# Editing a nanobody against glucose 1-dehydrogenase

The surface this nanobody covers on glucose 1-dehydrogenase from Rhodospirillales spans loops, helices and a short strand, mixing hydrophobic and charged side chains. All structures and binding effects here are computed estimates that only experiments could confirm.

Target sequence: MIVTGGTRGIGAAIAETCAELGGRVVLTGRDEKAGAAIEGRIRATGGTARFIQDDVTAPGFPERLVDDVLGQERRIDVLVNNAGILSRSNAADCTDAEWDSVIATNVTAVFQLCRAVVPVMRRQFTADGRSGAIVNIASDWAVVGAHNAVAYGASKGAIAQLTRSMAVDHAKDGIRVNAVCPGDTETDMLLSGRGDEKREDVLSRLAQTIPLRRVGEPVDVAAAVAFLASDAASYVTGILLPVDGGNTAW

Starting nanobody: QVQLQESGGGLVQAGGSLRLSCAASGSDFIFLLMGWYRQAPGKQRELVAHSNHHGRANYADSVKGRFTISRDNAKNTVYLQMNSLKPEDTAVYYCNAIVKEDVDVLGDYWGQGTQVTVSS

Here is the predicted structure of the unmutated complex.
Amino acid sequence: MIVTGGTRGIGAAIAETCAELGGRVVLTGRDEKAGAAIEGRIRATGGTARFIQDDVTAPGFPERLVDDVLGQERRIDVLVNNAGILSRSNAADCTDAEWDSVIATNVTAVFQLCRAVVPVMRRQFTADGRSGAIVNIASDWAVVGAHNAVAYGASKGAIAQLTRSMAVDHAKDGIRVNAVCPGDTETDMLLSGRGDEKREDVLSRLAQTIPLRRVGEPVDVAAAVAFLASDAASYVTGILLPVDGGNTAW
Amino acid sequence: QVQLQESGGGLVQAGGSLRLSCAASGSDFIFLLMGWYRQAPGKQRELVAHSNHHGRANYADSVKGRFTISRDNAKNTVYLQMNSLKPEDTAVYYCNAIVKEDVDVLGDYWGQGTQVTVSS
């Protein structure tokens, strides 16, 4: 299993959850110290993990990663595309640099890695009949609009259609392609603003408008990813799965 | 930095109406939750109403059916329509916003407050 952006938050939770379930995890990220810490935690609990420091937008990244994983792990059964960046602007204010950065990270890098992985999963399926799985981390904004999110929202909408297109095209290659749409998810956040409120009180106020009455945790998203990556989802392809406590069901 | 500016407070007779406004300025952040809290003299600050970025609202039991929260997300503005006002609604009304500043950064912002006084 490959997890991009696996050094913190949702990506780290995916790496840890899948390793606990017996997966052999290769995680990537830019932060060497954070990546080594996740690798060490997984190994300390008897799991199998390897961290590769790299940038998903770096030239040649897809080929380098695929060649490295095939050299060491010999196969790629699951790809999780989690690396991404947030952007806050409307169409009148979004600069070309901001737009290009969001598209390069959230769309182009995801496509290029998928393009490198699909031939591998196809060959594996032809050889032994074992299916590949691709899980894209989208957003609730892939399915609903938000203010001051034109580039980010467009990028996650593109991931939604990429997911559907690849699911249709590569079903014959034994590849399932799905997305998870996280809502408001708890992370190790610094609070800003006035600074006198406890983190628990801020999260409690957010939770009051969520149907499940709690802010999601990274492990909630990781559980959905693990399901979509597993044989339990063998008939599931081309979906956008909300993991948002019901926020987008209304 | 987000700044919240309340307006629309004042003196009103019991049974009357007021409309509060809170405008966010100096920010293009994503406003996950915007709403109103109130504090009467000698009491703790309490929720009046809030609305998330999907338009879902929550109200204190004491104001249900009398107060209505609405948002203009294009202007980052939240409104509180207060009808059938009672003397016990007398308080300083504070605007609150919870914003997503980055993938893993939340901002919690409060306005300066606006006085609402309901005379009997």

Numbering is sequential along each chain, not by an antibody scheme. Edited residues belong to the binder, and the residues they touch to the target. Each variant is built on, and compared with, the best design so far.

## Glycine in place of Arg56

Problem: Arg56 in CDR2 lies against target Trp250 and hydrogen-bonds to its backbone. What does glycine do here?

Solution: Predicted affinity is about the same, and arginine stays. Gly56 only grazes the target, but binder Leu33 and His50 gain contact with target Thr209, which may compensate.

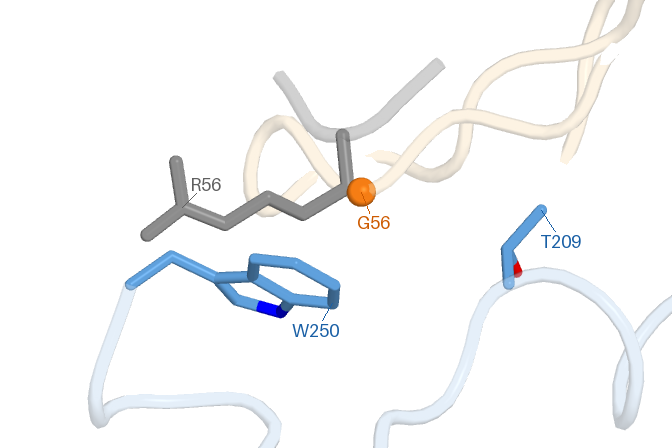
Glycine in place of Arg56 near Thr209 and Trp250, with the old side chain gray, the new residue orange and the target blue. Throughout, dashed lines are the polar contacts of just the one model drawn; some don't hold up in repeat predictions, and the text doesn't count them.

## Edits at Asp28, Ile30, Lys100 and Asp102

Problem: In CDR1, Asp28 touches target Arg88, and Ile30 touches Leu86, Arg88 and Trp141. In CDR3, Lys100 rests on Leu86, while Asp102 grazes Leu86 and Arg88. What follows from serine in place of both aspartates, phenylalanine in place of Ile30 and leucine in place of Lys100?

Solution: The calculation shows no clear preference, so none is kept. Phe30 retains only Trp141, Leu100 still meets Leu86, and both serines make marginal contact. Gains and losses could be cancelling.

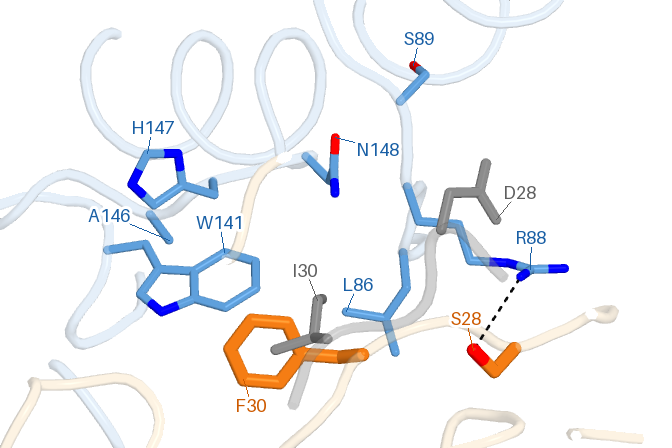
Phenylalanine in place of Ile30 and serine in place of Asp28, near target Leu86, Arg88 and Trp141.

## Leucine in place of Asp28

Problem: Asp28 lies against target Arg88. How does uncharged leucine compare?

Solution: Predicted affinity increases, and Leu28 is carried forward. It contacts Arg88, Ser89 and Asn148, and its backbone hydrogen-bonds to Arg88. Binder Phe29 and Ile30 also reach Asn148. Better seating of CDR1 seems to matter more than a negative charge beside the arginine.

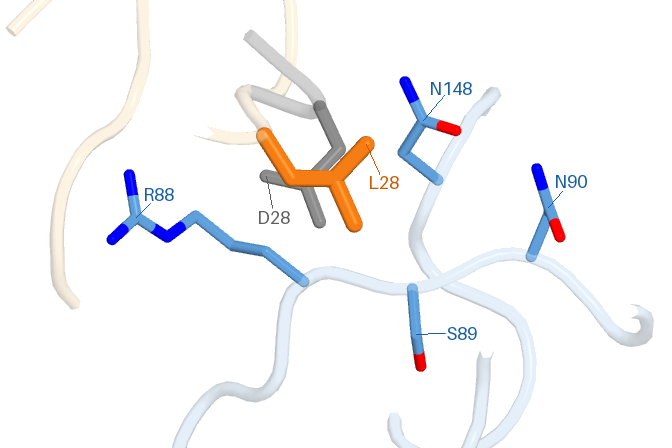
Leucine in place of Asp28, near target Arg88, Ser89 and Asn148.

## Valine in place of Ile98

Problem: Ile98 in CDR3 sits against target Val202 and Leu206. Does the shorter valine make a difference?

Solution: Predicted affinity hardly moves, and isoleucine stays. Valine reaches both helix residues, suggesting that either branched side chain suits this hydrophobic patch.

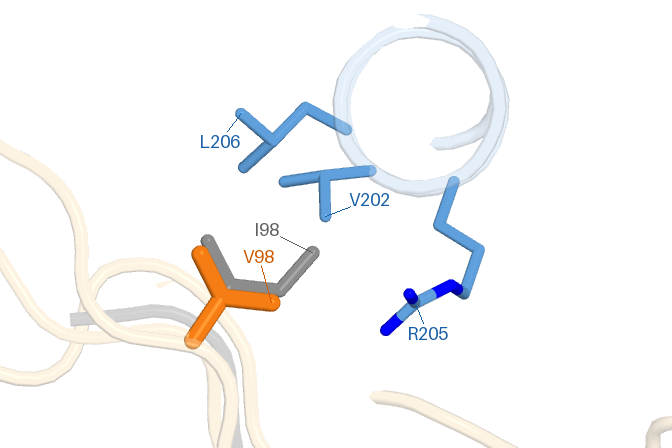
Valine in place of Ile98, near target Val202, Arg205 and Leu206.

## Edits at Leu28, Leu33, His50 and Ile98

Problem: Leu28 touches target Arg88, Ser89 and Asn148; Leu33 touches Arg205 and Leu206; His50 touches Gln208 and Thr209; and Ile98 touches Val202 and Leu206. What happens with methionine in place of Leu28, tyrosine in place of His50 and tryptophan in place of both Leu33 and Ile98?

Solution: The calculation strongly disfavors this variant, which is discarded. No reliable bound arrangement emerges. Three larger rings may crowd the same target helix, but no single edit can be blamed.

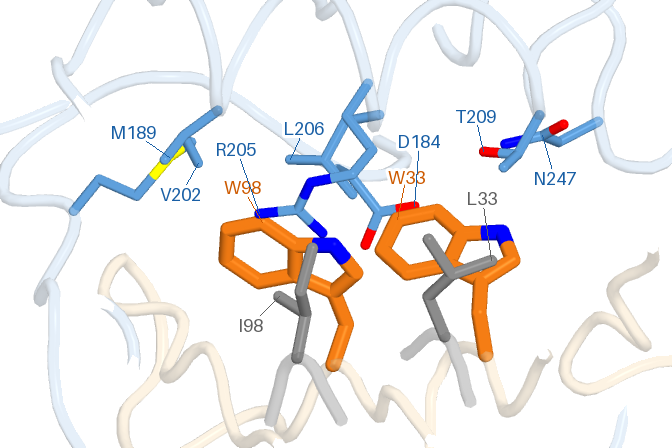
Tryptophan in place of Ile98 and Leu33, near target Val202, Arg205, Leu206 and Thr209.

## Tyrosine in place of Ile30 and Arg56

Problem: Ile30 contacts target Leu86, Arg88, Trp141, Asn148 and Ala149. Arg56 touches Thr209, Pro211 and Trp250 and hydrogen-bonds to the Thr209 backbone. How do two tyrosines fare?

Solution: Predicted affinity decreases, and neither is kept. Tyr30 touches only Trp141 and Ala146, Tyr56 lacks the hydrogen bond, and binder Leu32 and His53 lose Trp141. Either edit could be responsible.

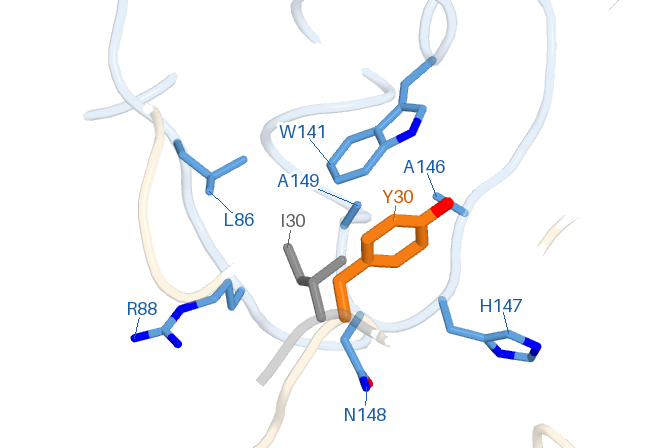
Tyrosine in place of Ile30, near target Leu86, Arg88, Trp141 and Ala146.

## Asparagine in place of Leu33

Problem: Leu33 in CDR1 rests on target Arg205 and Leu206. What does a polar side chain of similar size do?

Solution: Asparagine is disfavored by the calculation, so leucine remains. Asn33 hydrogen-bonds to the Arg205 backbone but gives up the nonpolar contacts, apparently a poor exchange on this helix.

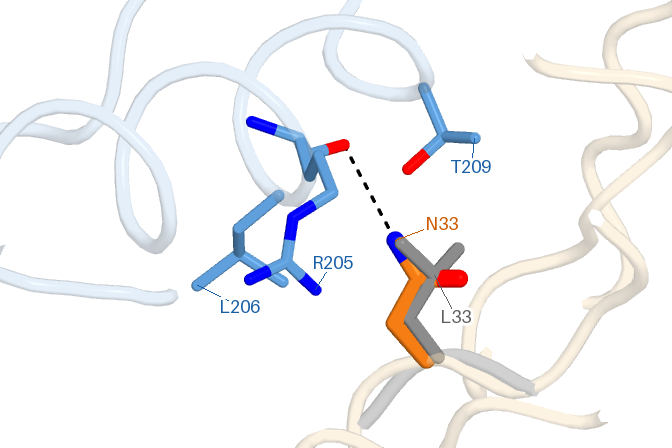
Asparagine in place of Leu33, near target Arg205, Leu206 and Thr209.

## Serine in place of Asp102

Problem: Asp102 only brushes target Leu86. What does serine do on its own?

Solution: The calculation favors it, and Ser102 is carried forward. Its own contact stays marginal, but binder Glu101 gains a salt bridge to target Arg88, and binder Val103 reaches target Tyr152. Removing a charge from this acidic loop may let its neighbors settle, a benefit the earlier combined variant could have masked.

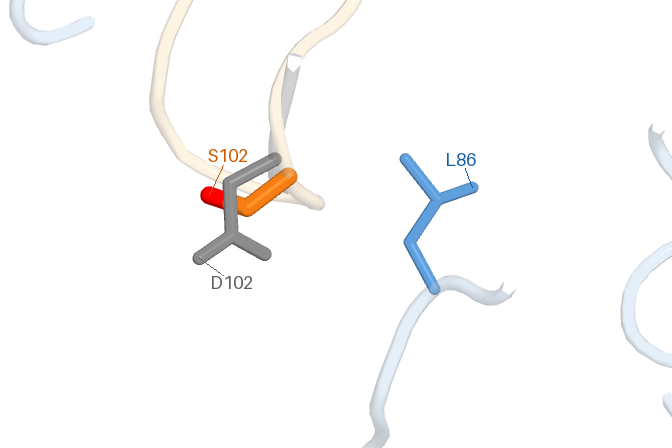
Serine in place of Asp102, near target Leu86.

## Valine in place of Ile98, with Ser102 present

Problem: Ile98 still contacts target Val202 and Leu206. How does valine compare now that CDR3 has changed?

Solution: Predicted affinity is again essentially unchanged, and isoleucine stays. Valine keeps both contacts, so the extra methyl group appears to add little.

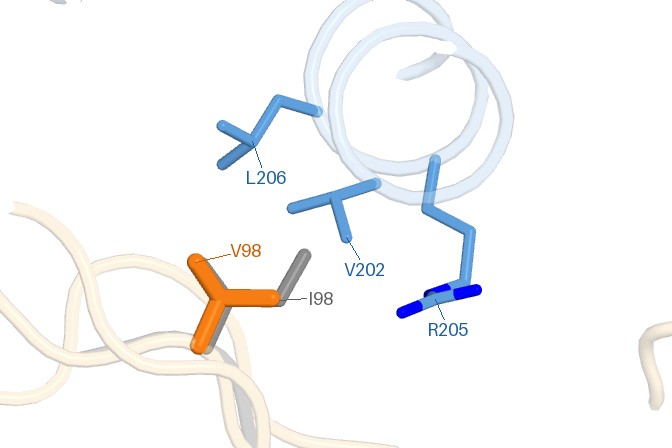
Valine in place of Ile98, beside target Val202, Arg205 and Leu206.

## Serine in place of Leu28, leucine in place of Val103

Problem: Leu28 touches target Arg88 and Ser89, while Val103 in CDR3 touches Ile85, Leu86 and Tyr152. What comes of shrinking the first and lengthening the second?

Solution: Predicted affinity increases, and both edits are kept. Ser28 makes only light contact, while Leu103 keeps valine's partners and adds Gly84. Binder Val105 and Leu106 gain contacts with the target strand at Met189, though binder Asp104 loses its salt bridge to target Arg8. Fuller hydrophobic packing is a plausible cause, but the edits are not separated.

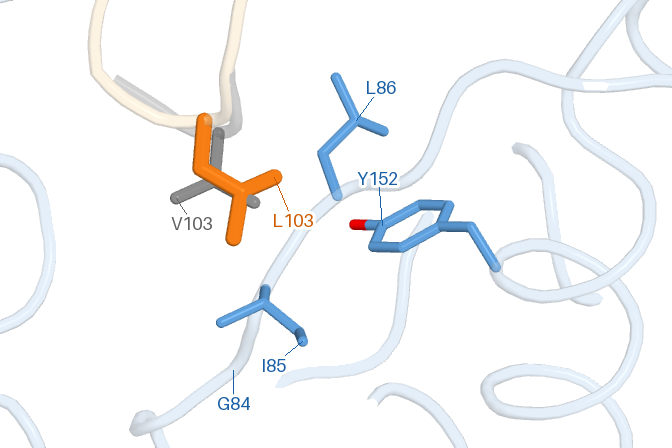
Leucine in place of Val103, near target Gly84, Ile85, Leu86 and Tyr152.

## Tyrosine in place of Ile30

Problem: Ile30 contacts target Leu86, Arg88, Trp141 and Asn148. What does tyrosine do without an accompanying edit?

Solution: Predicted affinity decreases sharply, so isoleucine stays. Tyr30 hydrogen-bonds to Trp141 and touches Ala146 but leaves the other partners, and binder Leu32 and His53 again lose Trp141. The ring probably disturbs the packing around that tryptophan. Size may not be the whole explanation, since phenylalanine is tolerated in an earlier combination.

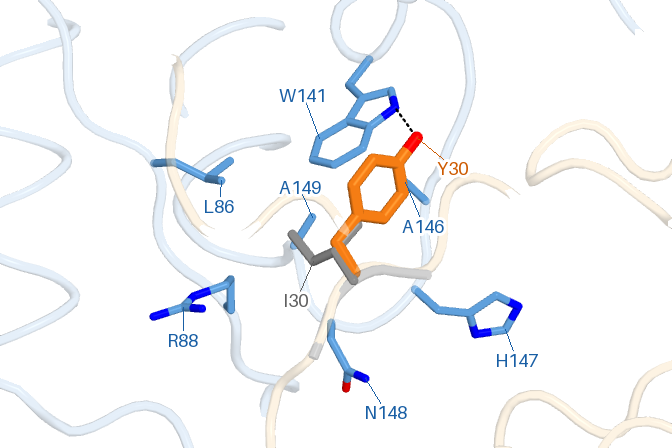
Tyrosine in place of Ile30, beside target Leu86, Arg88, Trp141, Ala146 and Asn148.

## Isoleucine in place of Phe31

Problem: Phe31 in CDR1 has no lasting contact with the target. Does isoleucine change anything?

Solution: The calculation rates the two about equally, and phenylalanine remains. Ile31 also stays clear of the target, which likely explains the tie.

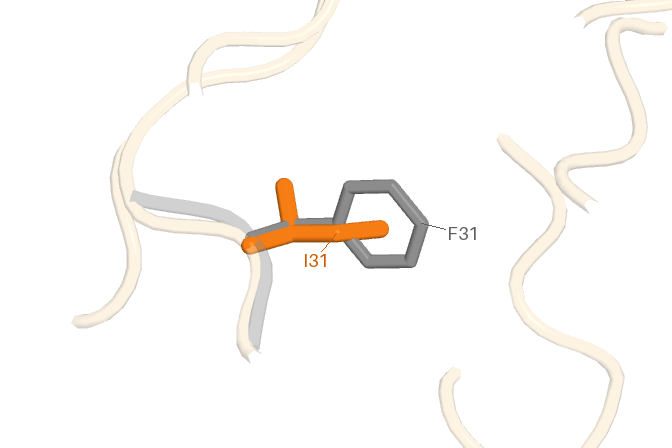
Isoleucine in place of Phe31, with no target residue close enough to be drawn.

## Glycine in place of Leu106

Problem: Leu106 in CDR3 uses its backbone to hydrogen-bond with target Thr187, Met189 and Leu191. Does its side chain matter?

Solution: Glycine is disfavored by the calculation and is dropped. Those hydrogen bonds disappear, and binder Val105 loses target Met189. Glycine's flexibility probably makes the pairing with the target strand harder to hold.

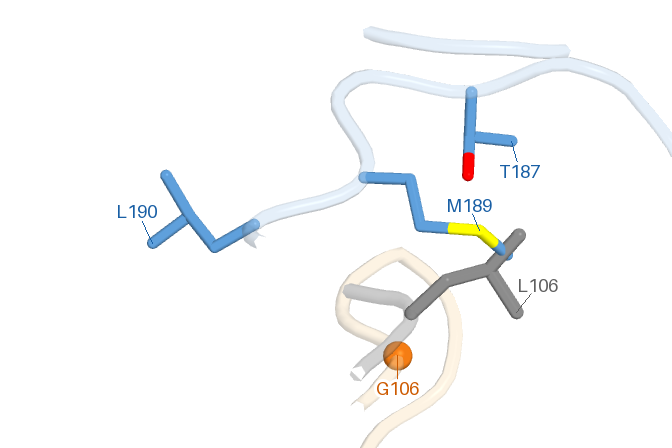
Glycine in place of Leu106, near target Thr187, Met189 and Leu190.

## Glycine in place of Ile30, tyrosine in place of Leu103

Problem: Ile30 touches target Leu86, Arg88, Trp141 and Asn148, and Leu103 touches Gly84, Ile85, Leu86 and Tyr152. What happens when one shrinks and the other grows?

Solution: A large decrease in predicted affinity rules out the pair. Gly30 merely grazes Arg88, Tyr103 keeps only Ile85, and binder Leu32 and Lys100 lose target Trp141. Packing around Leu86 seems to suffer from both sides, though each edit's share is unknown.

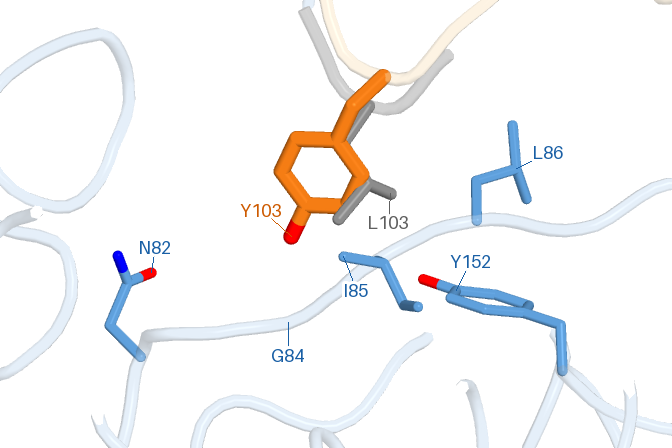
Tyrosine in place of Leu103, near target Gly84, Ile85, Leu86 and Tyr152.

## Aspartate in place of Tyr109

Problem: Tyr109 in CDR3 lies on target Gly193, next to Arg194. How does a negative charge fare here?

Solution: Predicted affinity decreases, and the edit is not kept. Asp109 forms a salt bridge with Arg194 but leaves Gly193, while binder Val105 loses target Met189 and Leu191. An exposed ion pair may be worth less than an aromatic ring covering the backbone.

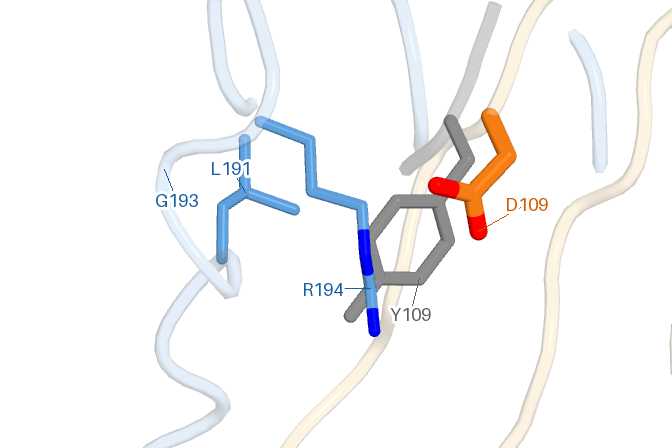
Aspartate in place of Tyr109, near target Leu191, Gly193 and Arg194.

## Edits at Phe29, Ala57, Val105 and Tyr109

Problem: The Phe29 backbone hydrogen-bonds to target Asn148, Ala57 has no stable contact, Val105 touches Met189 and Leu191, and Tyr109 touches Gly193. What results from leucine in place of Phe29, isoleucine in place of Ala57, threonine in place of Val105 and tryptophan in place of Tyr109?

Solution: This variant is favored by the calculation, and all four edits are kept. Leu29 and Thr105 preserve the old contacts, and Ile57 stays off the target. Trp109 spreads across Leu191, Ser192 and Gly193. Its broader ring may contribute, but no variant tests it alone.

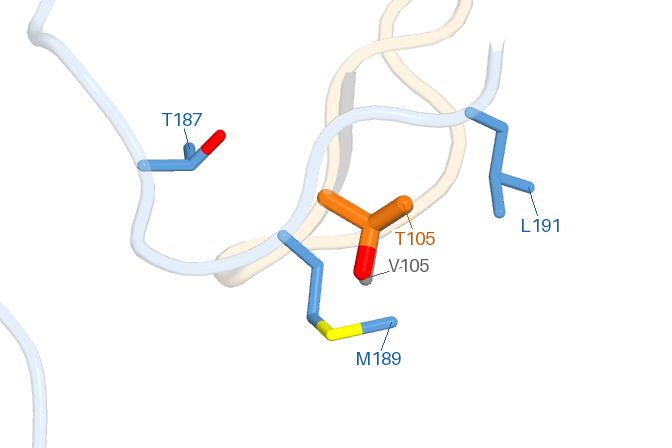
Threonine in place of Val105, near target Thr187, Met189 and Leu191.

## Isoleucine in place of Leu32

Problem: Leu32 in CDR1 spans target Trp141 and Leu206. How does its isomer compare?

Solution: Predicted affinity holds roughly steady, and leucine remains. Ile32 keeps Leu206 but loses Trp141. The contacts do not explain why this costs so little.

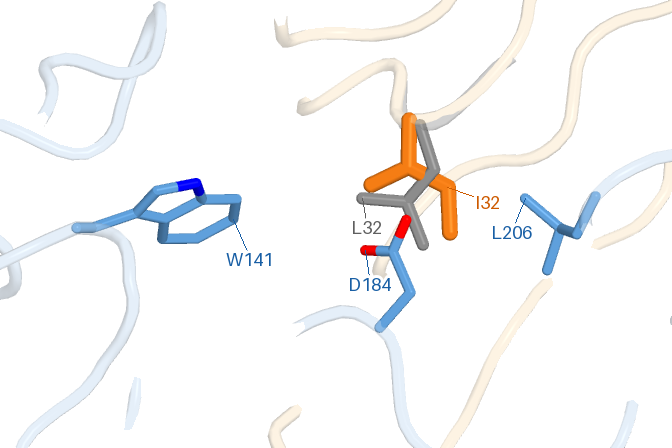
Isoleucine in place of Leu32, near target Trp141, Asp184 and Leu206.

## The final design

The best design overall carries Ser28, Leu29, Ile57, Ser102, Leu103, Thr105 and Trp109. The calculation strongly favors it over the starting nanobody and models its interface with confidence.

Final sequence: QVQLQESGGGLVQAGGSLRLSCAASGSSLIFLLMGWYRQAPGKQRELVAHSNHHGRINYADSVKGRFTISRDNAKNTVYLQMNSLKPEDTAVYYCNAIVKESLDTLGDWWGQGTQVTVSS

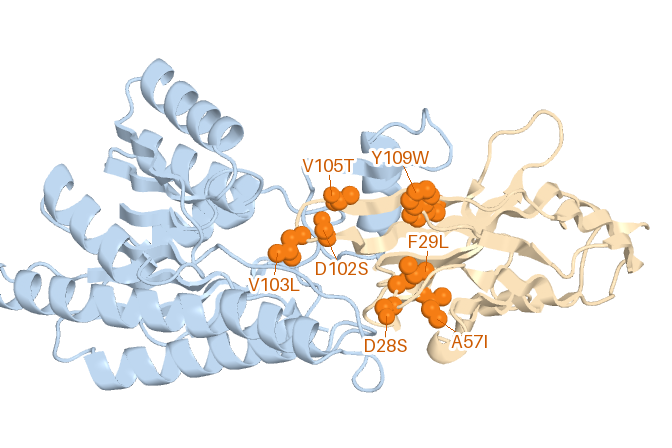
The whole final complex, with the target pale blue, the binder pale orange and side chains that differ from the start as orange spheres.

## What this target wants from a binder

The predictions favor medium-sized aliphatic side chains on two patches. Around target Leu86, Trp141 and Tyr152, these are binder Ile30 and Leu103. On the helix bearing target Val202, Arg205 and Leu206, they are binder Leu33 and either isoleucine or valine at 98, with leucine or isoleucine at 32.

They also favor CDR3 pairing with the target backbone from Met189 to Gly193, supported by binder Leu106 and an aromatic residue at 109. Binder Asp104 and Asp108 form modelled salt bridges with target Arg8 and Arg205, though neither is edited. Uncharged residues suit binder positions 28 and 102, while 31 and 56 show some tolerance.

The calculations argue against tyrosine at binder position 30, asparagine at 33, glycine at 106, aspartate at 109 and several large rings together on the helix. Here, a new hydrogen bond or salt bridge tends not to repay lost packing.